# Mutating a minibinder against cystathionine beta-lyase

The target is bacterial cystathionine beta-lyase: MTLRGIRTLALRMERHSSNALALAEWLEQQPQVEKVWFPWLASHPHHQLARRQMALPGGMISLVVKGDDGYAEQVIGRLRLFTLAESLGGVESLVSQPFSMTHASIPLEQRLANGITPQLIRLSVGIEDAQDLIADWQQALRA

The starting minibinder is: GETFEEVFNRLLPRARRIFREFGGSREAQRRIYAIFDDARESLPDADPDDLLWLLDLIFSILYQ

A model of the two together, with the target as the first chain:
Amino acid sequence: MTLRGIRTLALRMERHSSNALALAEWLEQQPQVEKVWFPWLASHPHHQLARRQMALPGGMISLVVKGDDGYAEQVIGRLRLFTLAESLGGVESLVSQPFSMTHASIPLEQRLANGITPQLIRLSVGIEDAQDLIADWQQALRA
Amino acid sequence: GETFEEVFNRLLPRARRIFREFGGSREAQRRIYAIFDDARESLPDADPDDLLWLLDLIFSILYQ
């Protein structure tokens, strides 16, 4: 790998990380959002462990939205910059709903006991413009 | 009993092995979520939110 290639990979990870932090902090303040998990959110009691384990937090966010069982699916369906996918990662923004996707075959009681509810949404935040990502979520949460 | 960090340190190598074999696939995610049962058994008094956070920390490390 050339020196230029190494610098490009680092810049992408920095962009994933800064975008995800900005989005996670914004999501935490939304009335429609119950809880956000992101390694570098100061609200987590173990965030210092995350800081010791990684130089950058990356782009993975989990969140629980409020509302009935259908609301998360409606929000996901309204997103324009996030593509629905079971495999997360890469430069584009991706979204999944574990309850109906990766864990659909797991018995309902087991999913609920493990906190995998219809309201749980997982994000792989890409390198798009941070304000565009936030605007996409703002419109998705409103209707 | 084990501390939160001791459980994390024990579970991360298992998750890395799964991710190496299955990548970011549906199967990898299912197998990594199953590690959650071990975390629950090892931390019986833990807040469920802490357990989900542990899982998300592991995924965040794996996807880098």

All structures and binding outcomes here are computed predictions, not measurements.

1. Arg40Asn + Asp49Leu scores below the starting design, which serves as the first template. In the template, binder Arg40 hydrogen-bonds to target Asn114, while binder Asp49 lies against target Lys35 and bonds through its backbone to target Trp37. The mutant cannot be placed reliably on the target, so the loss of these charged side chains is only a possible explanation.

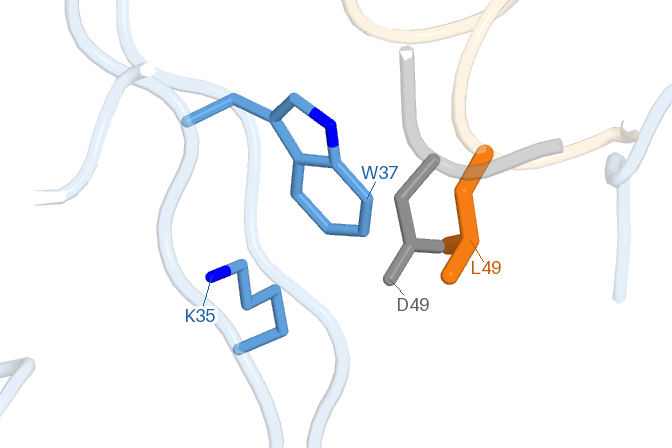
Asp49Leu near target Lys35 and Trp37, with the old side chain gray, the new one orange and target residues blue. Dashes in these pictures mark polar contacts in a single prediction; the text goes by what most predictions agree on, which may be fewer bonds.

2. Ser42Asp + Asp56Thr + Leu57Met scores above the template and replaces it. On the binder's third helix, Thr56 keeps the contact with target Trp37, adds Pro39 and hydrogen-bonds to Ser62. Binder Met57 also reaches target Pro39 while retaining Leu49 and Ala50. Binder position 42 makes no lasting contact either way. Threonine's methyl and hydroxyl may suit this partly nonpolar patch better than a charge, though no single mutation can take the credit.

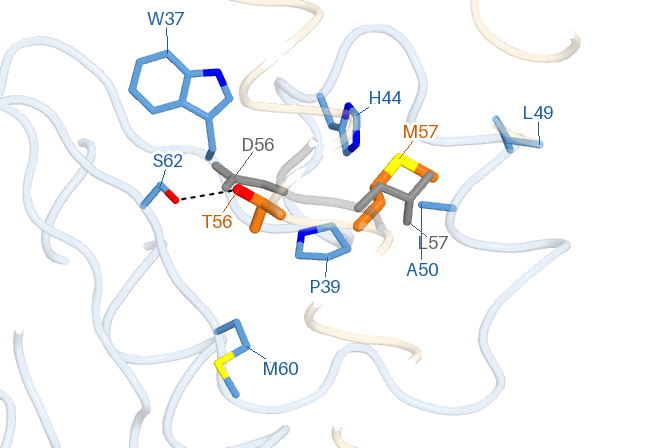
Asp56Thr + Leu57Met among target Trp37, Pro39, Leu49, Ala50 and Ser62.

3. Glu5Val + Leu52Tyr falls far below the template. Valine still touches target Leu49 but cannot keep glutamate's salt bridge to target Arg52. Binder residue 52 trades target Trp37 and Leu120 for Met60 and Arg122, and the whole binder shifts, its second helix losing contacts with target Glu86 and His103. The bulkier ring may not fit where leucine sits, but the missing salt bridge could also matter.

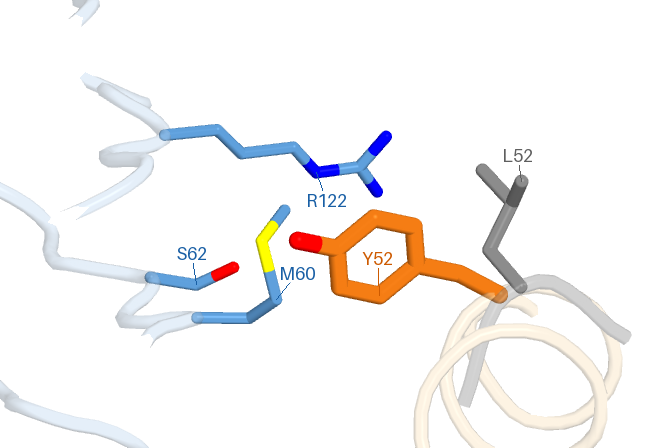
Leu52Tyr near target Met60, Ser62 and Arg122, with the old binder laid onto the new pose.

4. Phe4Trp + Phe8Tyr + Gln64Met scores far below the template. The original phenylalanines, on the binder's first helix, cover target His46, Leu49 and Gln53, and the terminal glutamine rests on target Met13 and Leu56. Larger rings and the loss of an amide could disturb these fits, but the mutant has no dependable pose in which to check.

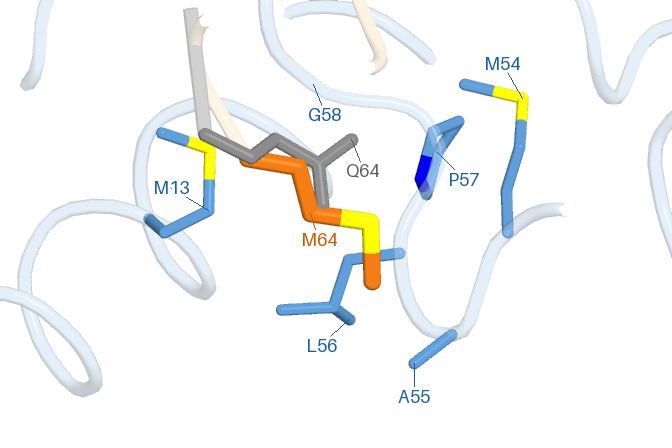
Gln64Met near target Met13, Leu56 and Pro57, with the mutant laid onto the earlier design's pose.

5. Arg26Lys scores about level with the template, which is kept. Either side chain reaches from the binder's second helix to form a salt bridge with target Glu86, suggesting that either positive charge will serve here.

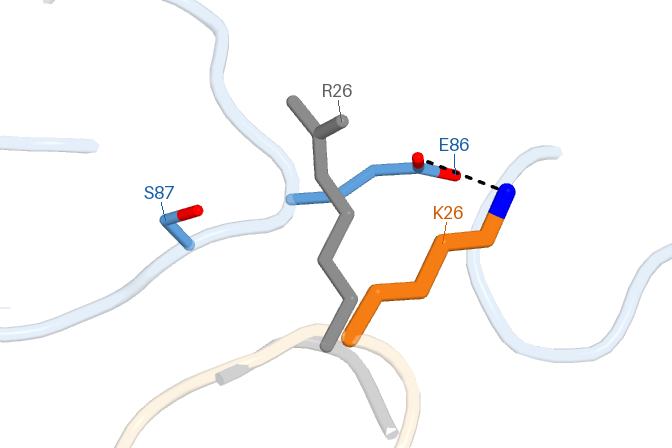
Arg26Lys beside target Glu86 and Ser87.

6. With Tyr33Leu + Arg40Glu, the design lands far below the template. Leucine touches target Thr102 and His103 but lacks tyrosine's hydrogen bond to target Arg122. Glutamate gives up arginine's hold on target Ala113 and Asn114, and binder Asp37 rearranges its hydrogen bonds. Both original side chains may help anchor the second helix, though their effects are not separated.

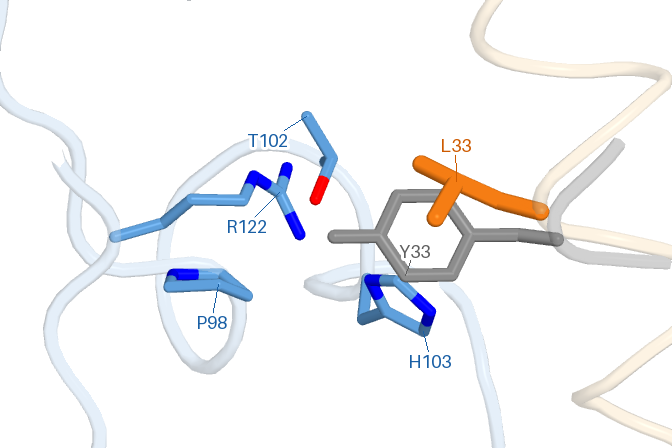
Tyr33Leu with target Thr102, His103 and Arg122.

7. Tyr33Leu + Asp49Met + Ile61Leu scores far below the template. Binder position 33 again loses its hydrogen bond to target Arg122. Methionine preserves the backbone bond to target Trp37 but not aspartate's salt bridge with target Lys35, while binder Leu61 still meets target Met54. The likely cost is replacing polar partners of charged target residues with nonpolar ones.

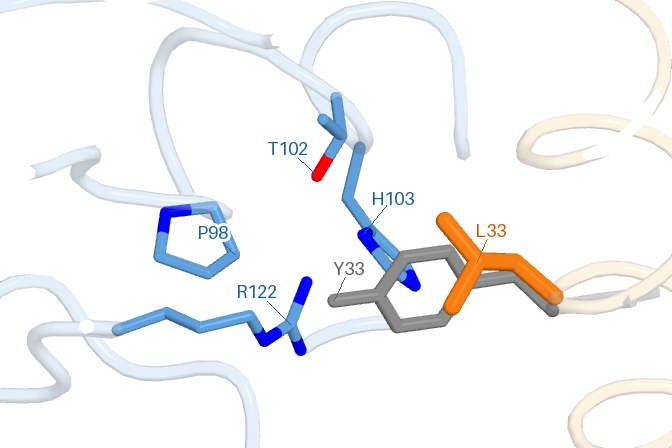
Tyr33Leu near target Pro98, Thr102, His103 and Arg122.

8. Gln64Asn comes in below the template. The binder's last residue still touches target Met13 and hydrogen-bonds to the backbone of target Leu56, but no longer nestles against that leucine. Asparagine offers the same amide on a chain one carbon shorter, so reach appears to count alongside chemistry.

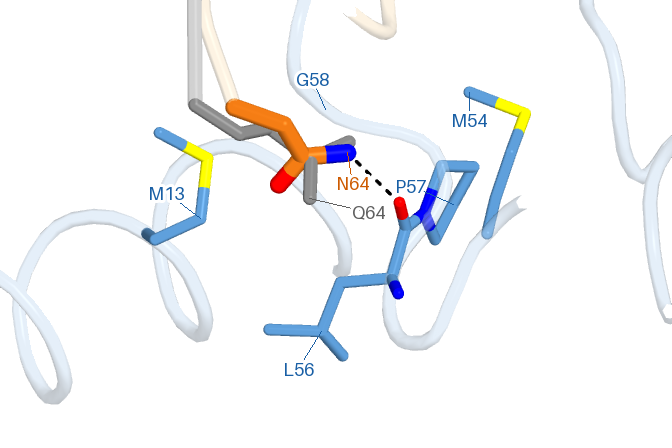
Gln64Asn beside target Met13, Leu56 and Pro57.

9. Arg30Asn + Arg40Leu scores below the template. Binder position 30, without a steady partner in the template, gains a hydrogen bond to the backbone of target Thr102. Binder position 40 lets go of target Ala113 and Asn114, and binder Tyr33 loses its bond to target Arg122. Together with reduced packing by binder Trp53, these losses seem to outweigh the new contacts.

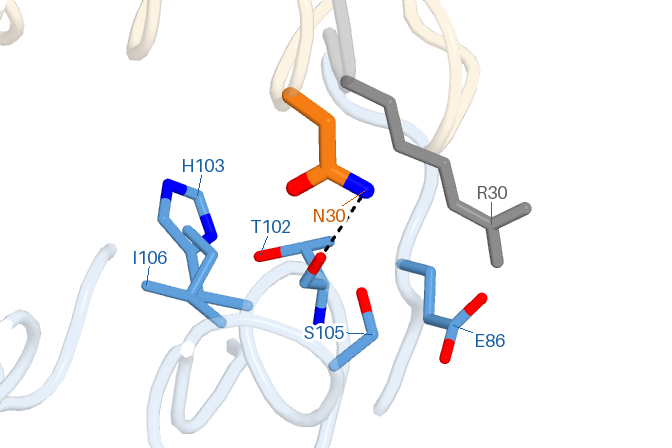
Arg30Asn near target Glu86, Thr102 and His103.

10. Leu51Tyr scores above the template and is carried forward. The leucine, early in the binder's third helix, touches only target Asn114, whereas tyrosine also reaches target Ile116. Its larger ring probably covers more of this loop, whose mix of polar and nonpolar side chains should suit an aromatic ring bearing a hydroxyl.

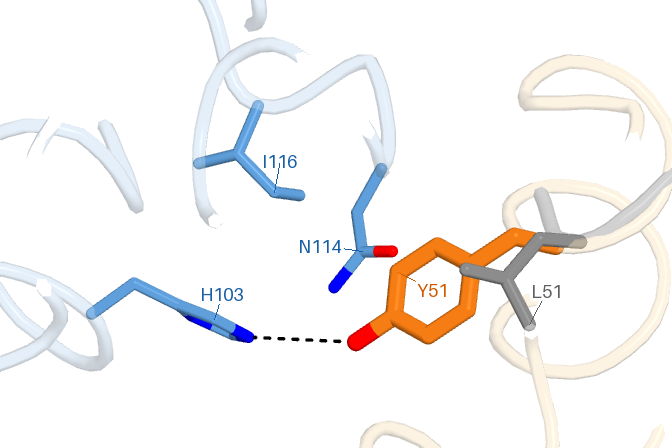
Leu51Tyr with target His103, Asn114 and Ile116.

11. Phe8Arg + Leu52Ile + Tyr63Thr ends up below the template. Arginine exchanges phenylalanine's packing against target Leu49 and Gln53 for a hydrogen bond to Gln53. Threonine keeps target Leu88 but loses tyrosine's contacts with Met60 and Gly89, while isoleucine retains leucine's partners. Lost aromatic surface is the most plausible cause.

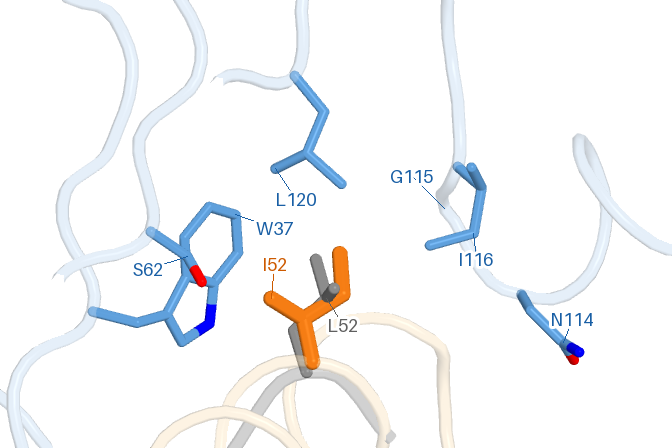
Leu52Ile among target Trp37, Gly115 and Leu120.

12. Arg26Lys + Leu52Ile + Gln64Lys scores below the template. Binder Lys26 forms a salt bridge with target Glu86, which arginine only grazes in this template. Isoleucine keeps target Trp37 but loses Gly115 and Leu120, and binder Lys64 reproduces glutamine's contacts with target Met13 and Leu56. A charge beside those nonpolar residues may be unwelcome, but the contacts do not settle the cause.

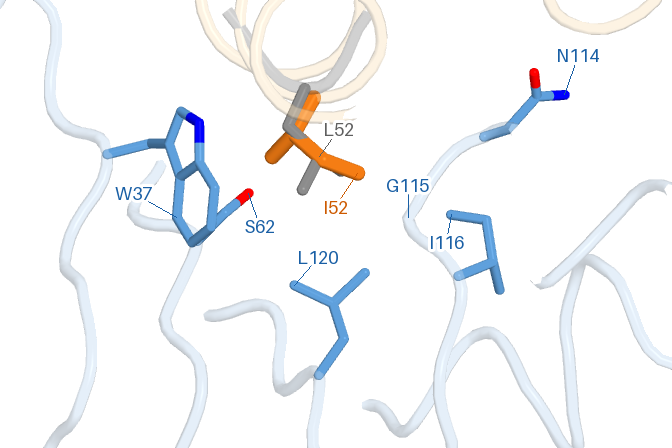
Leu52Ile near target Trp37, Ser62, Gly115 and Leu120.

13. Thr56Ser drops the design below the template. Threonine sits against target Trp37 and hydrogen-bonds to target Ser62. Serine loses that bond and merely brushes target Trp37, Phe38 and Pro39. Since both carry a hydroxyl, threonine's methyl group probably supplies packing and helps orient the hydrogen bond.

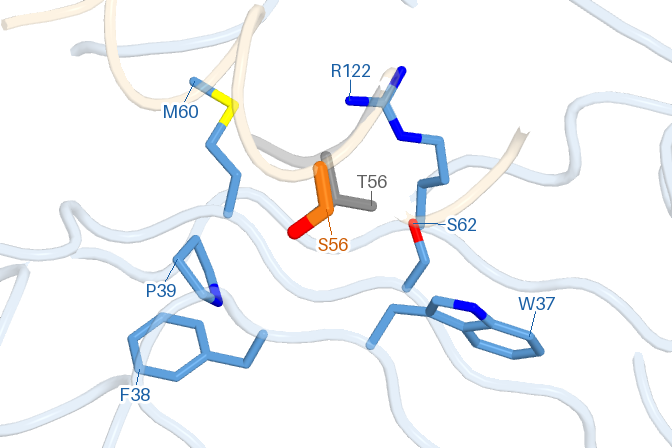
Thr56Ser with target Trp37, Phe38, Pro39 and Ser62.

14. Thr56Pro + Tyr63Trp scores far below the template. No trustworthy pose emerges, so any explanation rests on chemistry. Proline removes the hydroxyl available to target Ser62 and tends to disrupt a helix, while tryptophan may be too large for tyrosine's place against target Met60, Leu88 and Gly89.

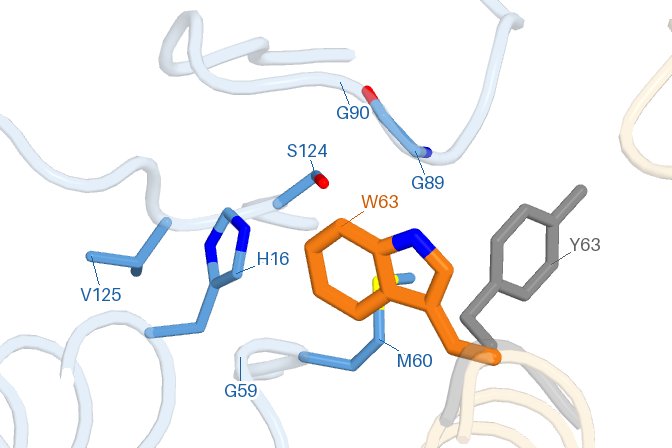
Tyr63Trp near target His16, Met60 and Gly89.

15. Ile61Val places below the template. Both side chains touch target Met54, although neighboring binder Ser60 loses its contact with target Met60. Valine is one carbon smaller and may fill the space less snugly.

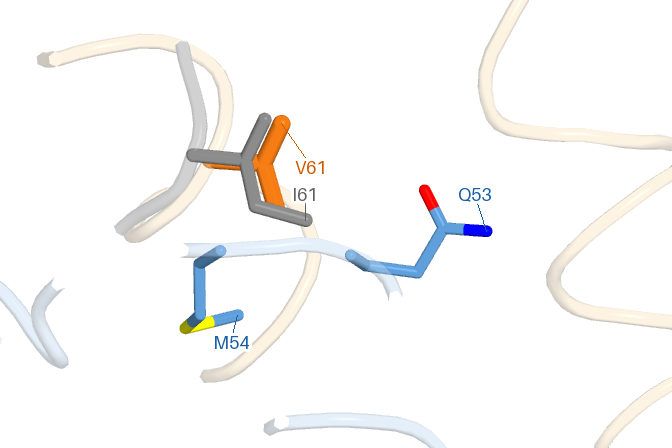
Ile61Val beside target Gln53 and Met54.

16. Phe22Tyr + Leu52Ile scores above the template and takes its place. Binder position 22, on the first helix, has no stable target contact before or after. Isoleucine stays on target Trp37 while losing Gly115 and Leu120, and binder Asp49 gains packing against the same tryptophan. These changes do not clearly explain the gain, and neither mutation is tested alone.

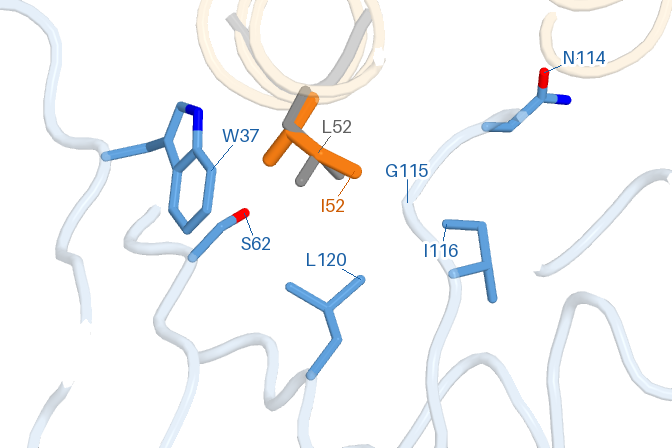
Leu52Ile with target Trp37, Gly115, Ile116 and Leu120.

17. Phe59Tyr + Tyr63Ser falls below the template. Binder Tyr59 keeps target Leu88 and adds Met60 and Arg122. Binder Ser63, however, only skims target Met13 and Met60, giving up tyrosine's close fit against Met60, Leu88 and Gly89. Losing that ring may cost more than the new contacts return.

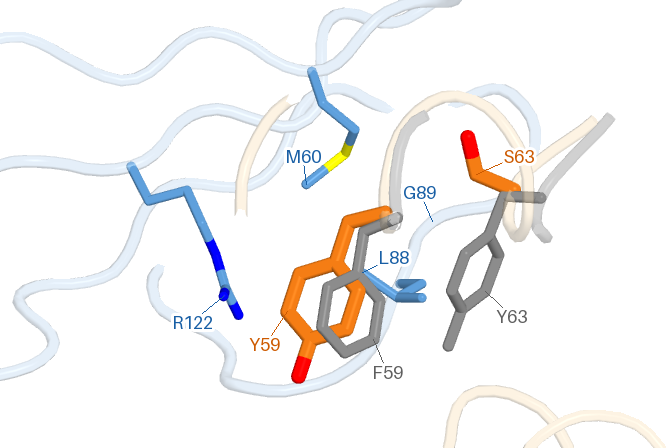
Phe59Tyr + Tyr63Ser among target Met60, Leu88, Gly89 and Arg122.

18. Leu43Met + Phe59Tyr scores below the template. Position 43, in a binder loop, has no consistent target partner with either side chain, and tyrosine rests on target Leu88 just as phenylalanine does. The contacts leave this result unexplained.

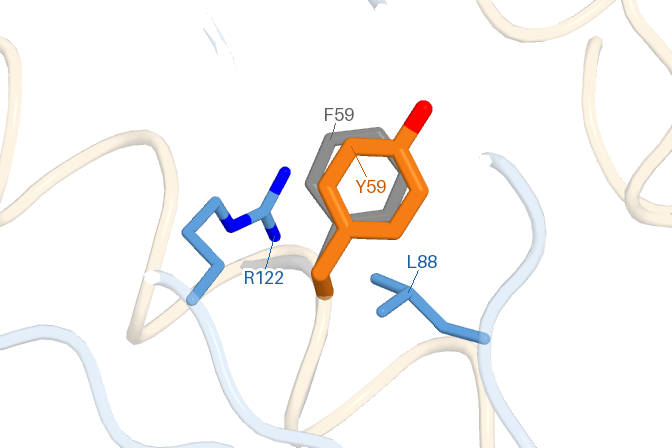
Phe59Tyr beside target Leu88 and Arg122.

The best design overall is mutant 16, which carries Phe22Tyr + Ser42Asp + Leu51Tyr + Leu52Ile + Asp56Thr + Leu57Met. It scores far above the starting design, and its interface is predicted with confidence.

Its sequence is: GETFEEVFNRLLPRARRIFREYGGSREAQRRIYAIFDDAREDLPDADPDDYIWLLTMIFSILYQ

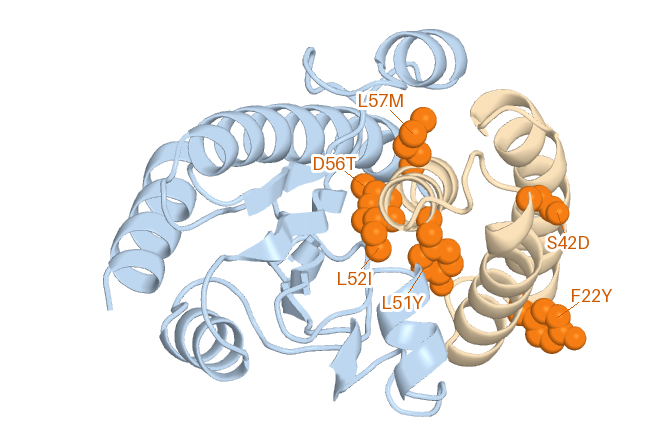
The final complex, with the target pale blue, the binder pale orange and side chains that differ from the start as orange spheres.

The predictions favor a binder whose third helix carries most of the interface. Around target Trp37 and Pro39, that means binder Asp49 paired with target Lys35, leucine or isoleucine at binder position 52, the broad ring of Trp53, threonine at 56 and methionine at 57. Single mutations give the clearest preferences in the binder: tyrosine over leucine at 51, threonine over serine at 56, isoleucine over valine at 61 and glutamine over asparagine at 64. Binder Tyr63 covers target Met60, Leu88 and Gly89, and every mutant replacing it scores lower, though always with other mutations present.

On the other helices, the predictions favor keeping binder Phe4 and Phe8 against target Leu49, an acidic residue at binder position 5 for target Arg52, and a positive charge at 26 for target Glu86. Binder Tyr33 and Arg40 provide hydrogen bonds to target Arg122 and Asn114, respectively. Much of this evidence comes from combined mutations, but for predicted binding it argues against removing those polar partners, shrinking side chains that fit closely, or introducing a bulky ring at binder position 52 or a proline at 56.